# A nanobody against a Chlorobium C40 family peptidase

The starting design was a 119-residue nanobody (VHH) set against a C40 family peptidase from Chlorobium, possibly one domain of a larger protein. All structures and affinity changes described here were computed, and only experiments could confirm them.

Target sequence: MAAVLPVKVSGQSMERLFTAVRERLGTAYRWGGTALDGFDCSGFVQYLYEDSFQLLMPRTSSDMATLGEVVPRKQLKPGDLVFFSNGGKTIDHVGVYMGENSFAHVSTSRGVRVDRLDSRYFDKRYACAARIIKRK

Starting nanobody: QVKLQESGGGLVQPGGSLRLSCASSVPISSFFATGWYRQAPGKQRELVAGIYNTGVTTYADSVKGRFTISRDDAKNTVFLQMNSLTTEDTAVYYCNAQNIDDDDQIPYWGQGTQVTVSS

Here is the predicted structure of the unmutated complex.
């Protein structure tokens, strides 16, 4: 039983990812949201991956976590998915690693934003990471 | 050249069922994902369901619980079982496959099959 092999993407596709994140900063959180008028956490990842790589992503963070190759935290690269558990064993939050120990996600109170993995809040909640794309 | 051929569309009454097939000229396992999109007149094409080469599936909220996507690797075919159909499901259904090869290739599309739900 093999994980999905990472999809090879160009530097231009990675620039689309960074641009999409910048353009969406501050977009409001909306439960069940997958569109530009509001996102939930997995809806934002779906948007970024469709916009940047033309890739279909599963609707839920739990399904995303099982899709790609498991990535050790020390080996994160931009585009990798990072997953969090809010005090439980179940993954309930996802973001996209941007490099420099930072990730893009949707905060329920602040909308789309970039936060640091090593902040007290997210470091404590960090669960795992998965790789769907890699630079060619 | 990858080719996708849809079949199984047709006319059906509300509450009925249809099963769509998408035959691939190459192994389904060679794709990142295979899925179904639909487009009703005057509307944008929308995702209906997808299945990944790991077996993970995803569904649009509007079809969840009524539609089931599956695949048969020996037949190079992906299926969409559609139950409890309503007039809102009337559309052309397109098979789509997403490659894992280099060079940011665009997805492959079938020609589409018409599904019409009417009383």
């Amino acid at each position: 039983m093999a994980a999905v092999l990472p999809v090879k993407v160009s530097g231009q596709s990675m620039e689309r990812l960074f641009t999409a994140v910048r353009e969406r900063l501050g977009t409001a959180y909306r439960w069940g949201g997958t569109a530009l008028d509001g996102f939930d956490c997995s809806g934002f990842v779906q948007y970024l991956y469709e916009d940047s790589f033309q890739l279909l992503m599963p609707r839920t963070s739990s399904d995303m976590a099982t899709l790609g190759e498991v990535v050790p935290r020390k080996q994160l690269k931009p585009g990798d998915l990072v997953f969090f558990s809010n005090g439980g064993k179940t993954i309930d939050h996802v973001g996209v690693y941007m490099g420099e120990n930072s990730f893009a996600h949707v905060s329920t109170s602040r909308g789309v934003r970039v936060d640091r993995l090593d902040s007290r809040y997210f470091d404590k909640r960090y669960a795992c990471a998965a790789r769907i794309i890699k630079r060619k | 050249q990858v080719k996708l051929q849809e079949s199984g569309g047709g006319l059906v009454q509300p509450g009925g069922s249809l099963r769509l097939s998408c035959a691939s000229s190459v192994p389904i396992s060679s794709f990142f994902a295979t899925g179904w999109y639909r487009q009703a007149p005057g509307k944008q094409r929308e995702l209906v369901a997808g299945i990944y080469n790991t077996g993970v599936t995803t569904y649009a909220d509007s079809v969840k619980g009524r539609f089931t996507i599956s695949r048969d690797d020996a037949k190079n075919t992906v299926f969409l079982q559609m139950n409890s159909l309503t007039t809102e499901d009337t559309a052309v259904y397109y098979c789509n496959a997403q490659n894992i090869d280099d060079d940011d290739q665009i997805p492959y599309w079938g020609q589409g099959t018409q599904v019409t739900v009417s009383s």

Residues are numbered sequentially along each chain, not by an antibody scheme. The nanobody sat mainly on the target loop from Gln54 to Arg59. Its Phe32 (CDR1), Leu47 (framework), Tyr52 and Thr58 (CDR2), and Gln98 (CDR3) gathered around the loop's nonpolar side chains and exposed backbone. Binder Thr54 touched the target's N-terminal segment, while CDR3 residues Asp102 to Asp104 reached target Lys8, Ser10, Ser13 and Lys136.

Each mutant was compared with its parent, the best design up to that point.

## Y52F

Binder Tyr52 lay against target Leu56, Met57, Pro58 and Leu67 and hydrogen-bonded to the backbone of the first two. Removing its hydroxyl was expected to enhance affinity, and the mutant became the parent.

Phe52 kept the nonpolar contacts without the hydrogen bonds. Burying a hydroxyl means stripping away its water, and those bonds may not have repaid the cost on so greasy a patch.

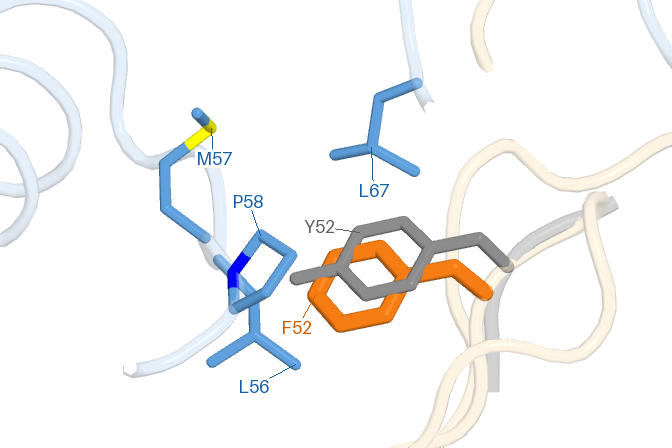
Y52F beside target Leu56, Met57, Pro58 and Leu67, with the old side chain gray, the new one orange and target residues blue. These views use one predicted model apiece and draw its polar contacts as dashes; the description keeps to bonds found in a majority of the models.

## S29D, F31L, F32N and T58I

In CDR1, Ser29 shared a backbone hydrogen bond with target Ala3, Phe31 grazed that alanine, and Phe32 nestled among target Leu5, Leu55, Leu67 and Ile132. Binder Thr58 rested on target Leu56. Together, the four swaps were expected to reduce affinity sharply.

No reliable binding arrangement emerged. Putting a small polar amide among the target's aliphatic side chains was a plausible cause, but F32N was not tested alone.

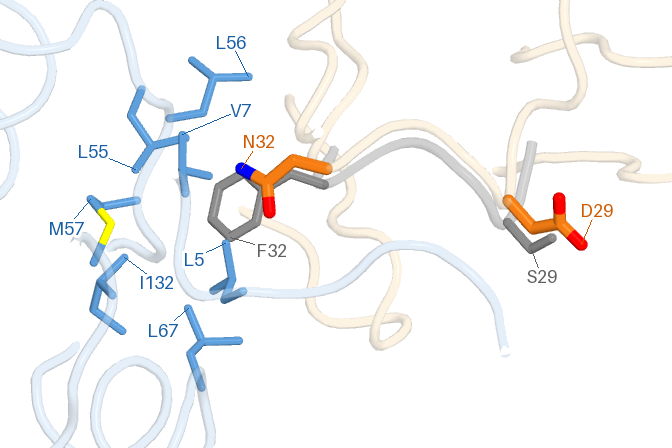
F32N and S29D, shown with target residues including Leu5, Leu55, Leu67 and Ile132.

## F52Y and D104I

This mutant restored the hydroxyl to binder Phe52, which covered target Leu56 to Pro58 and Leu67, and replaced binder Asp104, which only brushed target Lys136. A large reduction in affinity was expected.

The complex could not be modelled with confidence. Tyrosine had been accommodated in the starting design, so losing an acid near a target lysine may have added to the penalty.

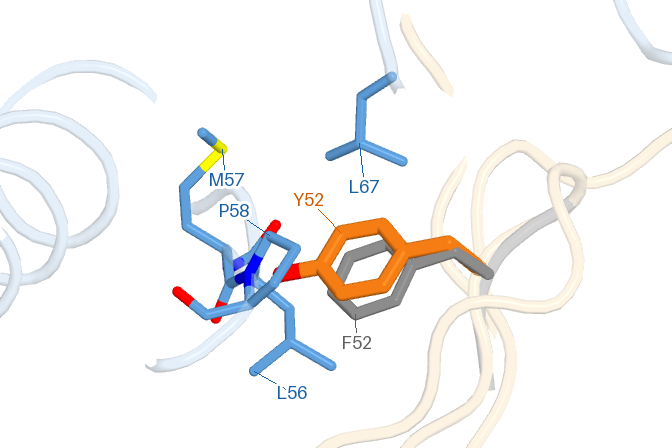
F52Y laid onto the parent's pose, beside target Leu56, Met57, Pro58 and Leu67.

## F52L

Leucine replaced the binder's Phe52 ring over target Leu56, Met57, Pro58 and Leu67. On its own, this swap was expected to reduce affinity greatly.

The mutant found no convincing placement. Hydrophobicity alone was apparently insufficient, perhaps because a shorter, branched side chain could not cover the patch as a flat ring did.

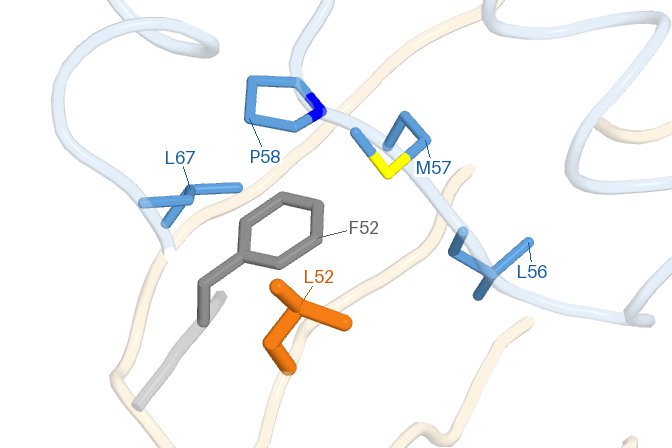
F52L with target Leu56, Met57, Pro58 and Leu67.

## S29R

Binder Ser29, whose backbone bonded to that of target Ala3, became arginine. Expected affinity was essentially unchanged, and the parent was retained.

Arg29 made no lasting contact with the target, suggesting that this peripheral position contributed little.

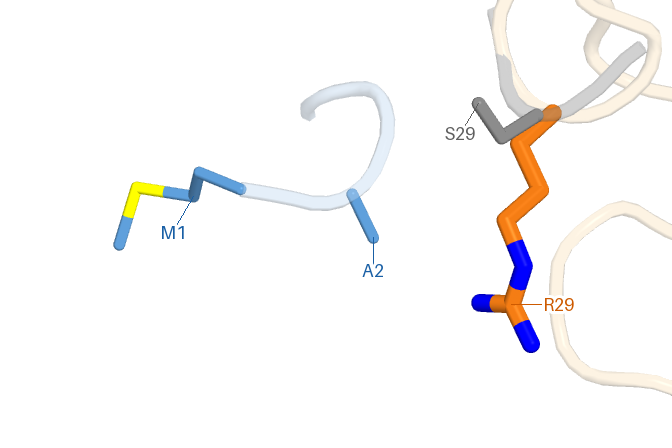
S29R near target Met1 and Ala2.

## D103G and D104E

Both of these CDR3 aspartates were only in glancing contact with target Lys136. Changing them to glycine and glutamate was expected to enhance affinity, and both swaps were carried forward.

Gly103 formed a backbone-to-backbone hydrogen bond with target Lys8, whereas Glu104 had no stable partner. Binder Asp102 also bonded to target Lys8, and binder Gln105 to the backbone of target Phe53 and Gln54. Glycine's flexibility may have let CDR3 settle against the target strand, although the two swaps were not separated.

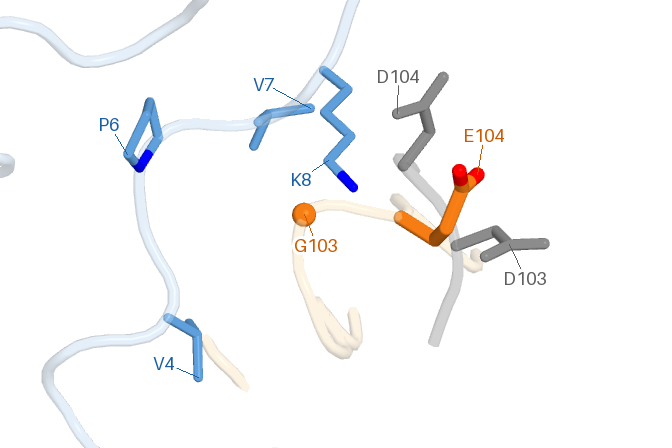
D103G and D104E near target Val4, Pro6, Val7 and Lys8, with the old binder laid onto the new pose.

## F32L and I100P

Binder Phe32 touched target Leu5, Leu55 and Leu67, and binder Ile100 leaned on target Val7. With leucine and proline in their places, affinity was expected to fall steeply.

Leu32 reached only Leu5 of those three leucines. Pro100 touched target Ala3 and Val7, but the bonds from binder residues 102 and 103 to target Lys8 disappeared. The smaller side chain probably left a gap, and proline may have bent CDR3 away from the strand.

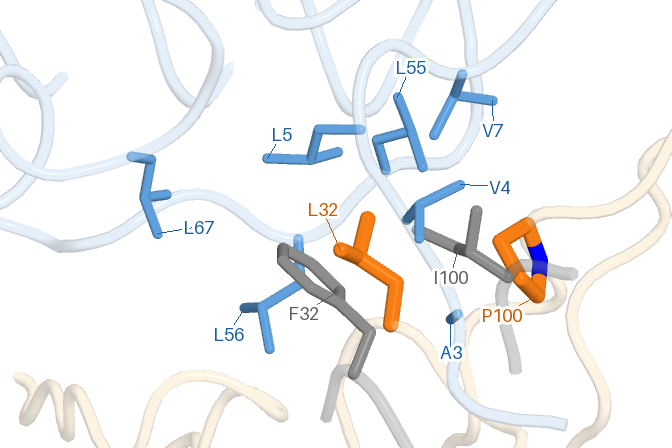
F32L and I100P with target residues including Ala3, Leu5, Val7, Leu55 and Leu67.

## V56I and Q105L

Val56 in CDR2 sat against target Asp63, while Gln105 in CDR3 hydrogen-bonded to the backbone of target Phe53 and Gln54. The pair of swaps was expected to enhance affinity, making this mutant the new parent.

Ile56 kept its contact and extended to target Pro58. Leu105 gave up the hydrogen bonds to lie against target Leu55, and binder Ile100 gained target Leu5. Either swap could have helped by burying more nonpolar surface around the central loop.

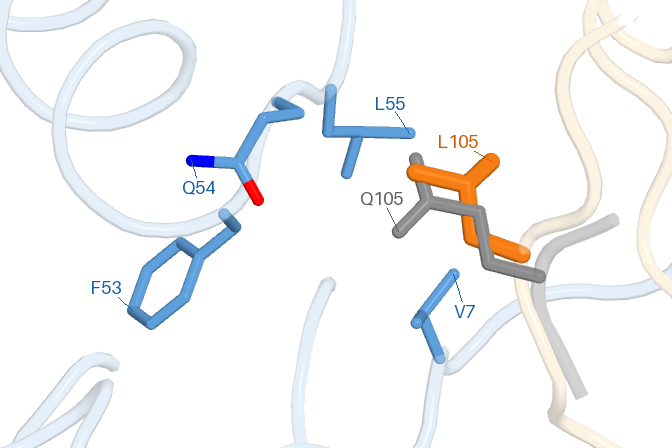
Q105L with target Val7, Phe53, Gln54 and Leu55.

## F52W and D102F

Binder Phe52 now covered target Leu56, Met57 and Pro58, and binder Asp102 had a backbone hydrogen bond with target Lys8. Installing tryptophan and phenylalanine was expected to reduce affinity severely.

Trp52 added target Leu67, and Phe102 preserved the backbone bond. Binder Thr58, however, left target Gln46 and Leu56 for the backbone of target Arg59. The bulkier indole may have nudged CDR2 out of position.

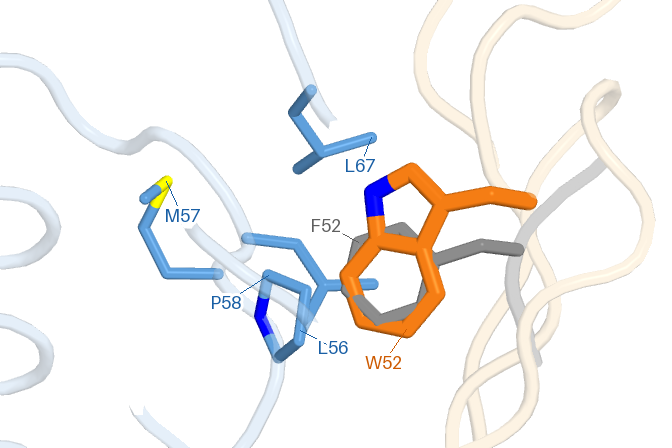
F52W beside target Leu56, Met57, Pro58 and Leu67.

## F31I, F52Y, I100F and L105I

Binder Phe31 skimmed target Ala3, and Phe52 lay over target Leu56 to Pro58. In CDR3, Ile100 contacted target Ala3, Val4, Leu5 and Val7, and Leu105 met target Leu55. The combined swaps were expected to bring a large loss of affinity.

Ile31 made no persistent contact, Phe100 lost target Leu5, and Ile105 added target Val7. Tyr52 bonded to the backbone of target Leu56 and touched Leu67 in place of Met57, while binder Thr58 again traded target Gln46 for Arg59. This resembled the shift seen with tryptophan, though no single swap could be blamed.

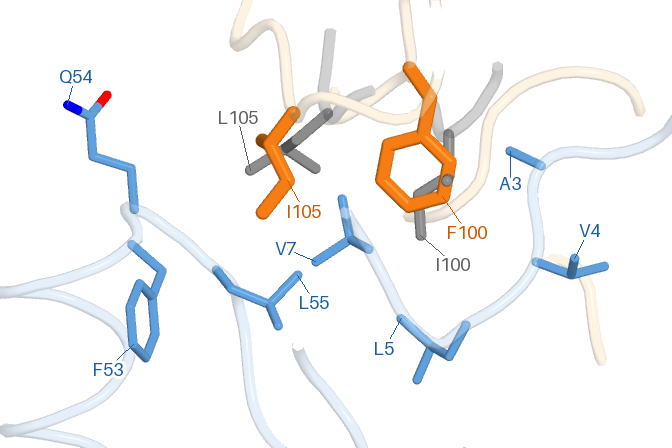
I100F and L105I with target residues including Val4, Leu5, Val7 and Leu55.

## N53Q, N99L, G103R and P107N

Binder Asn53 lightly touched target Ala2 and Ala3, and binder Asn99 grazed the same Ala3. Gly103 held its backbone bond to target Lys8, and Pro107 had no regular partner. This mutant was expected to have enhanced affinity, so all four swaps passed into the parent.

Gln53 bonded to the backbone of target Met1 and Ala3, and Asn107 to that of target Gln54, while Leu99 stayed clear. Arg103 kept the Lys8 bond, lay along target Val4, Pro6 and Lys8, and bonded to the backbone of target Leu5. Binder Glu104 now formed a salt bridge with target Lys136. Polar side chains able to reach exposed backbone probably suited this extended segment, but the credit could not be divided.

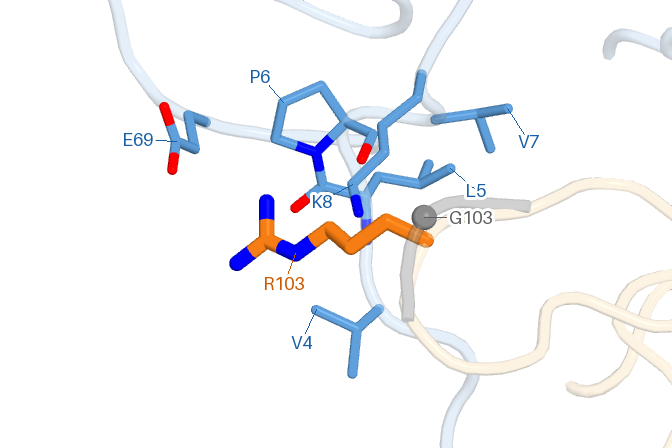
G103R with target Val4 to Lys8 and Glu69.

## F32L, T58E, R103V and E104Q

Binder Phe32 touched target Ala3 and Leu55, and Thr58 bonded to target Gln46 while resting on Leu56. Binder Arg103 ran along target Val4 to Lys8, and Glu104 paired with target Lys136. Replacing all four was expected to reduce affinity drastically.

No dependable model of the complex resulted. Valine lacked arginine's reach, glutamine could not form a salt bridge, and glutamate brought charge beside a leucine. Any of these, or the loss of the ring, might have mattered.

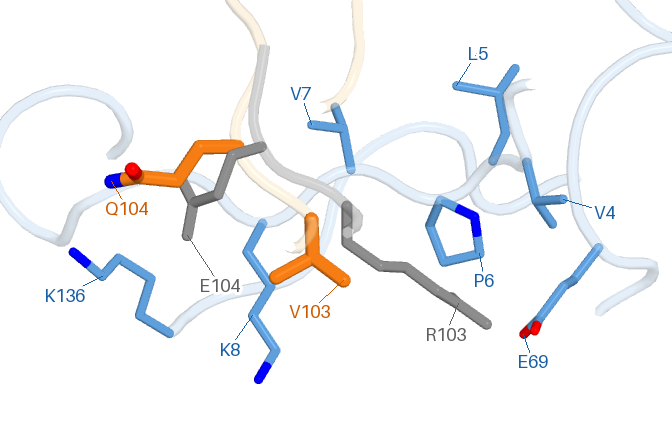
R103V and E104Q with target Val4 to Lys8, Glu69 and Lys136.

## F52D and R103K

Aspartate replaced binder Phe52 over target Leu56 to Pro58, and lysine replaced binder Arg103 along target Val4 to Lys8. Expected affinity dropped far below the parent's.

The mutant's position on the target was left uncertain. A carboxylate on the nonpolar patch was the likelier cause, so little could be concluded about lysine.

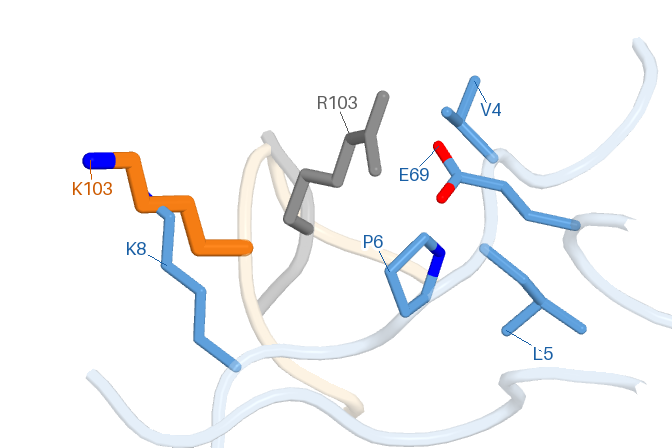
R103K laid onto the parent's pose, near target Val4, Leu5, Pro6, Lys8 and Glu69.

## F32Q

Binder Phe32, in contact with target Ala3 and Leu55, was changed to glutamine. The swap was expected to reduce affinity, though not drastically.

Gln32 retained target Ala3 but lost Leu55, as leucine had earlier at this position. The ring therefore seemed to matter for its reach to the central loop.

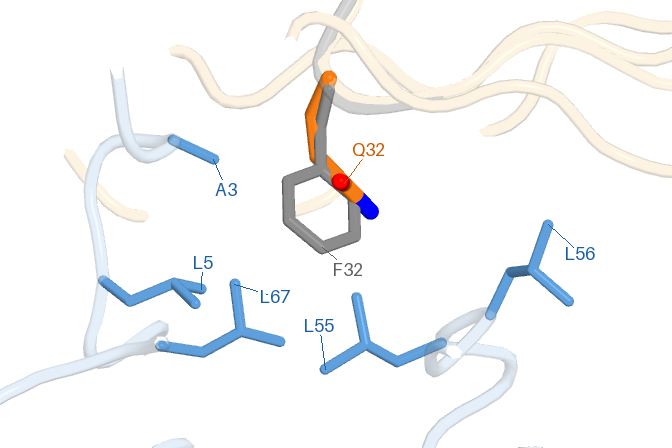
F32Q with target Ala3, Leu5, Leu55, Leu56 and Leu67.

## F52W

Tryptophan was now the only swap, replacing binder Phe52 over target Leu56, Met57 and Pro58. It was expected to reduce affinity substantially.

Trp52 kept those contacts and bonded to the backbone of target Leu56. Yet binder Thr58 again moved from target Gln46 to Arg59, binder Gln53 lost target Met1, and framework Tyr37 no longer nestled against target Glu50. The larger ring apparently gained a local bond by unsettling its neighbors.

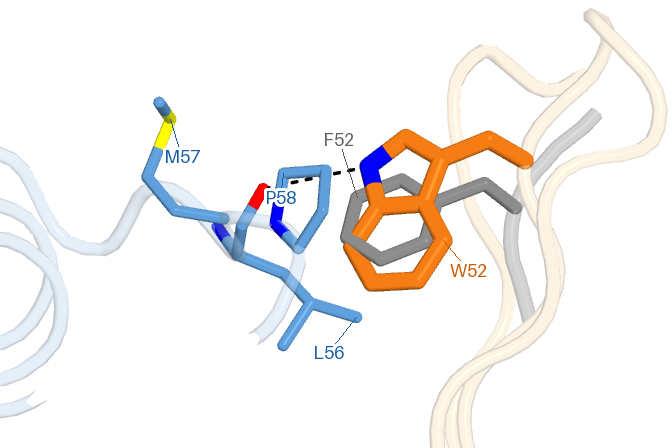
F52W with target Leu56, Met57 and Pro58.

## F52H and N107W

Histidine took the place of binder Phe52 on target Leu56 to Pro58, and tryptophan that of binder Asn107, which bonded to the backbone of target Gln54. The expected reduction in affinity was large.

The nanobody docked differently. His52 only skirted target Gln46, Glu50, Leu56 and Met57, while Trp107 lay against target Ala3 and Leu55. The polar ring may have anchored poorly, or the new indole may have favored another arrangement.

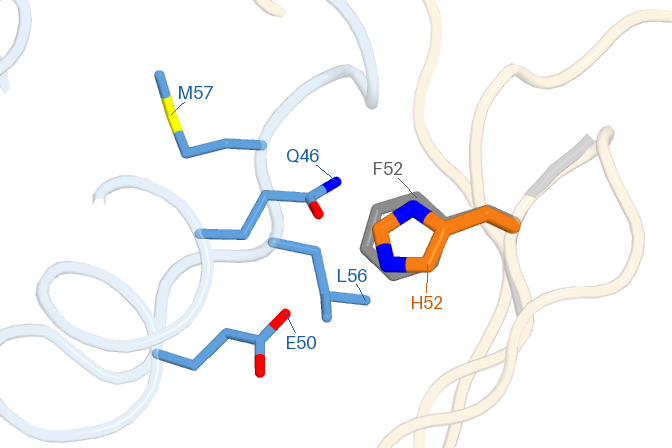
F52H near target Gln46, Glu50, Leu56 and Met57, with the old binder laid onto the new pose.

## F32L and R103I

These swaps replaced binder Phe32, touching target Ala3 and Leu55, and binder Arg103, stretched along target Val4 to Lys8. The mutant was expected to have greatly reduced affinity.

Leu32 touched target Ala3 and Leu5 but again missed Leu55. Ile103 held on to target Lys8 while losing Val4, Leu5 and Pro6. Both replacements seemed too short for the contacts they inherited.

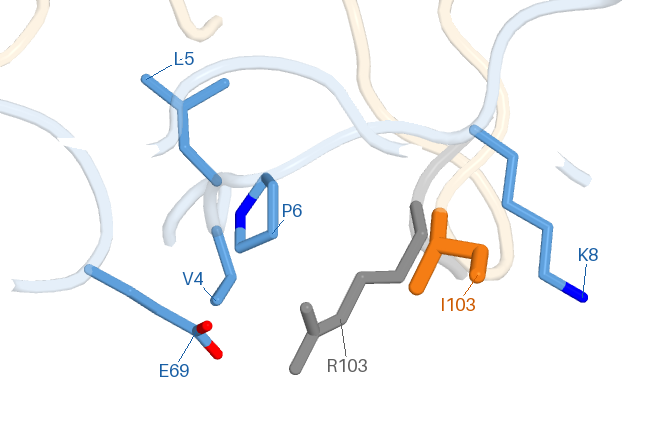
R103I with target Val4, Leu5, Pro6, Lys8 and Glu69.

## What the target asks of a binder

The best design overall was the N53Q, N99L, G103R and P107N mutant, which also carried Y52F, V56I, D104E and Q105L. Its interface was modelled with confidence, and its expected affinity was far above that of the starting design.

Final nanobody: QVKLQESGGGLVQPGGSLRLSCASSVPISSFFATGWYRQAPGKQRELVAGIFQTGITTYADSVKGRFTISRDDAKNTVFLQMNSLTTEDTAVYYCNAQLIDDRELINYWGQGTQVTVSS

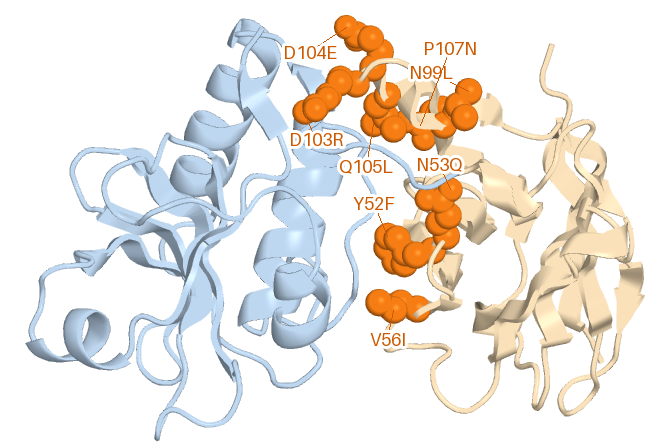
The final complex, with the target pale blue, the binder pale orange and side chains that differ from the start as orange spheres.

The predictions favored nonpolar cover for the target loop from Leu55 to Pro58. Single swaps gave the firmest evidence: at binder position 52, phenylalanine was preferred to tyrosine, leucine and tryptophan, and at position 32 it was preferred to glutamine. Aliphatic binder residues Leu47, Ile56 and Leu105 surrounded these rings, with Ile100 against target Ala3 and Val7.

Around that core, the favored design supplied polar partners, though none was tested singly. Binder Gln53, Gln98, Arg103 and Asn107 bonded to exposed target backbone, with the long arginine also covering the N-terminal segment. Binder Tyr37 and Thr58 met target Glu50 and Gln46, and acidic Glu104 paired with target Lys136.

The models argued most strongly against changing the size or polarity of Phe52, even for an extra hydrogen bond, and also against giving up the Phe32 ring. Proline at binder position 100 and short branched replacements for Arg103 were suspect too, but appeared only alongside other swaps.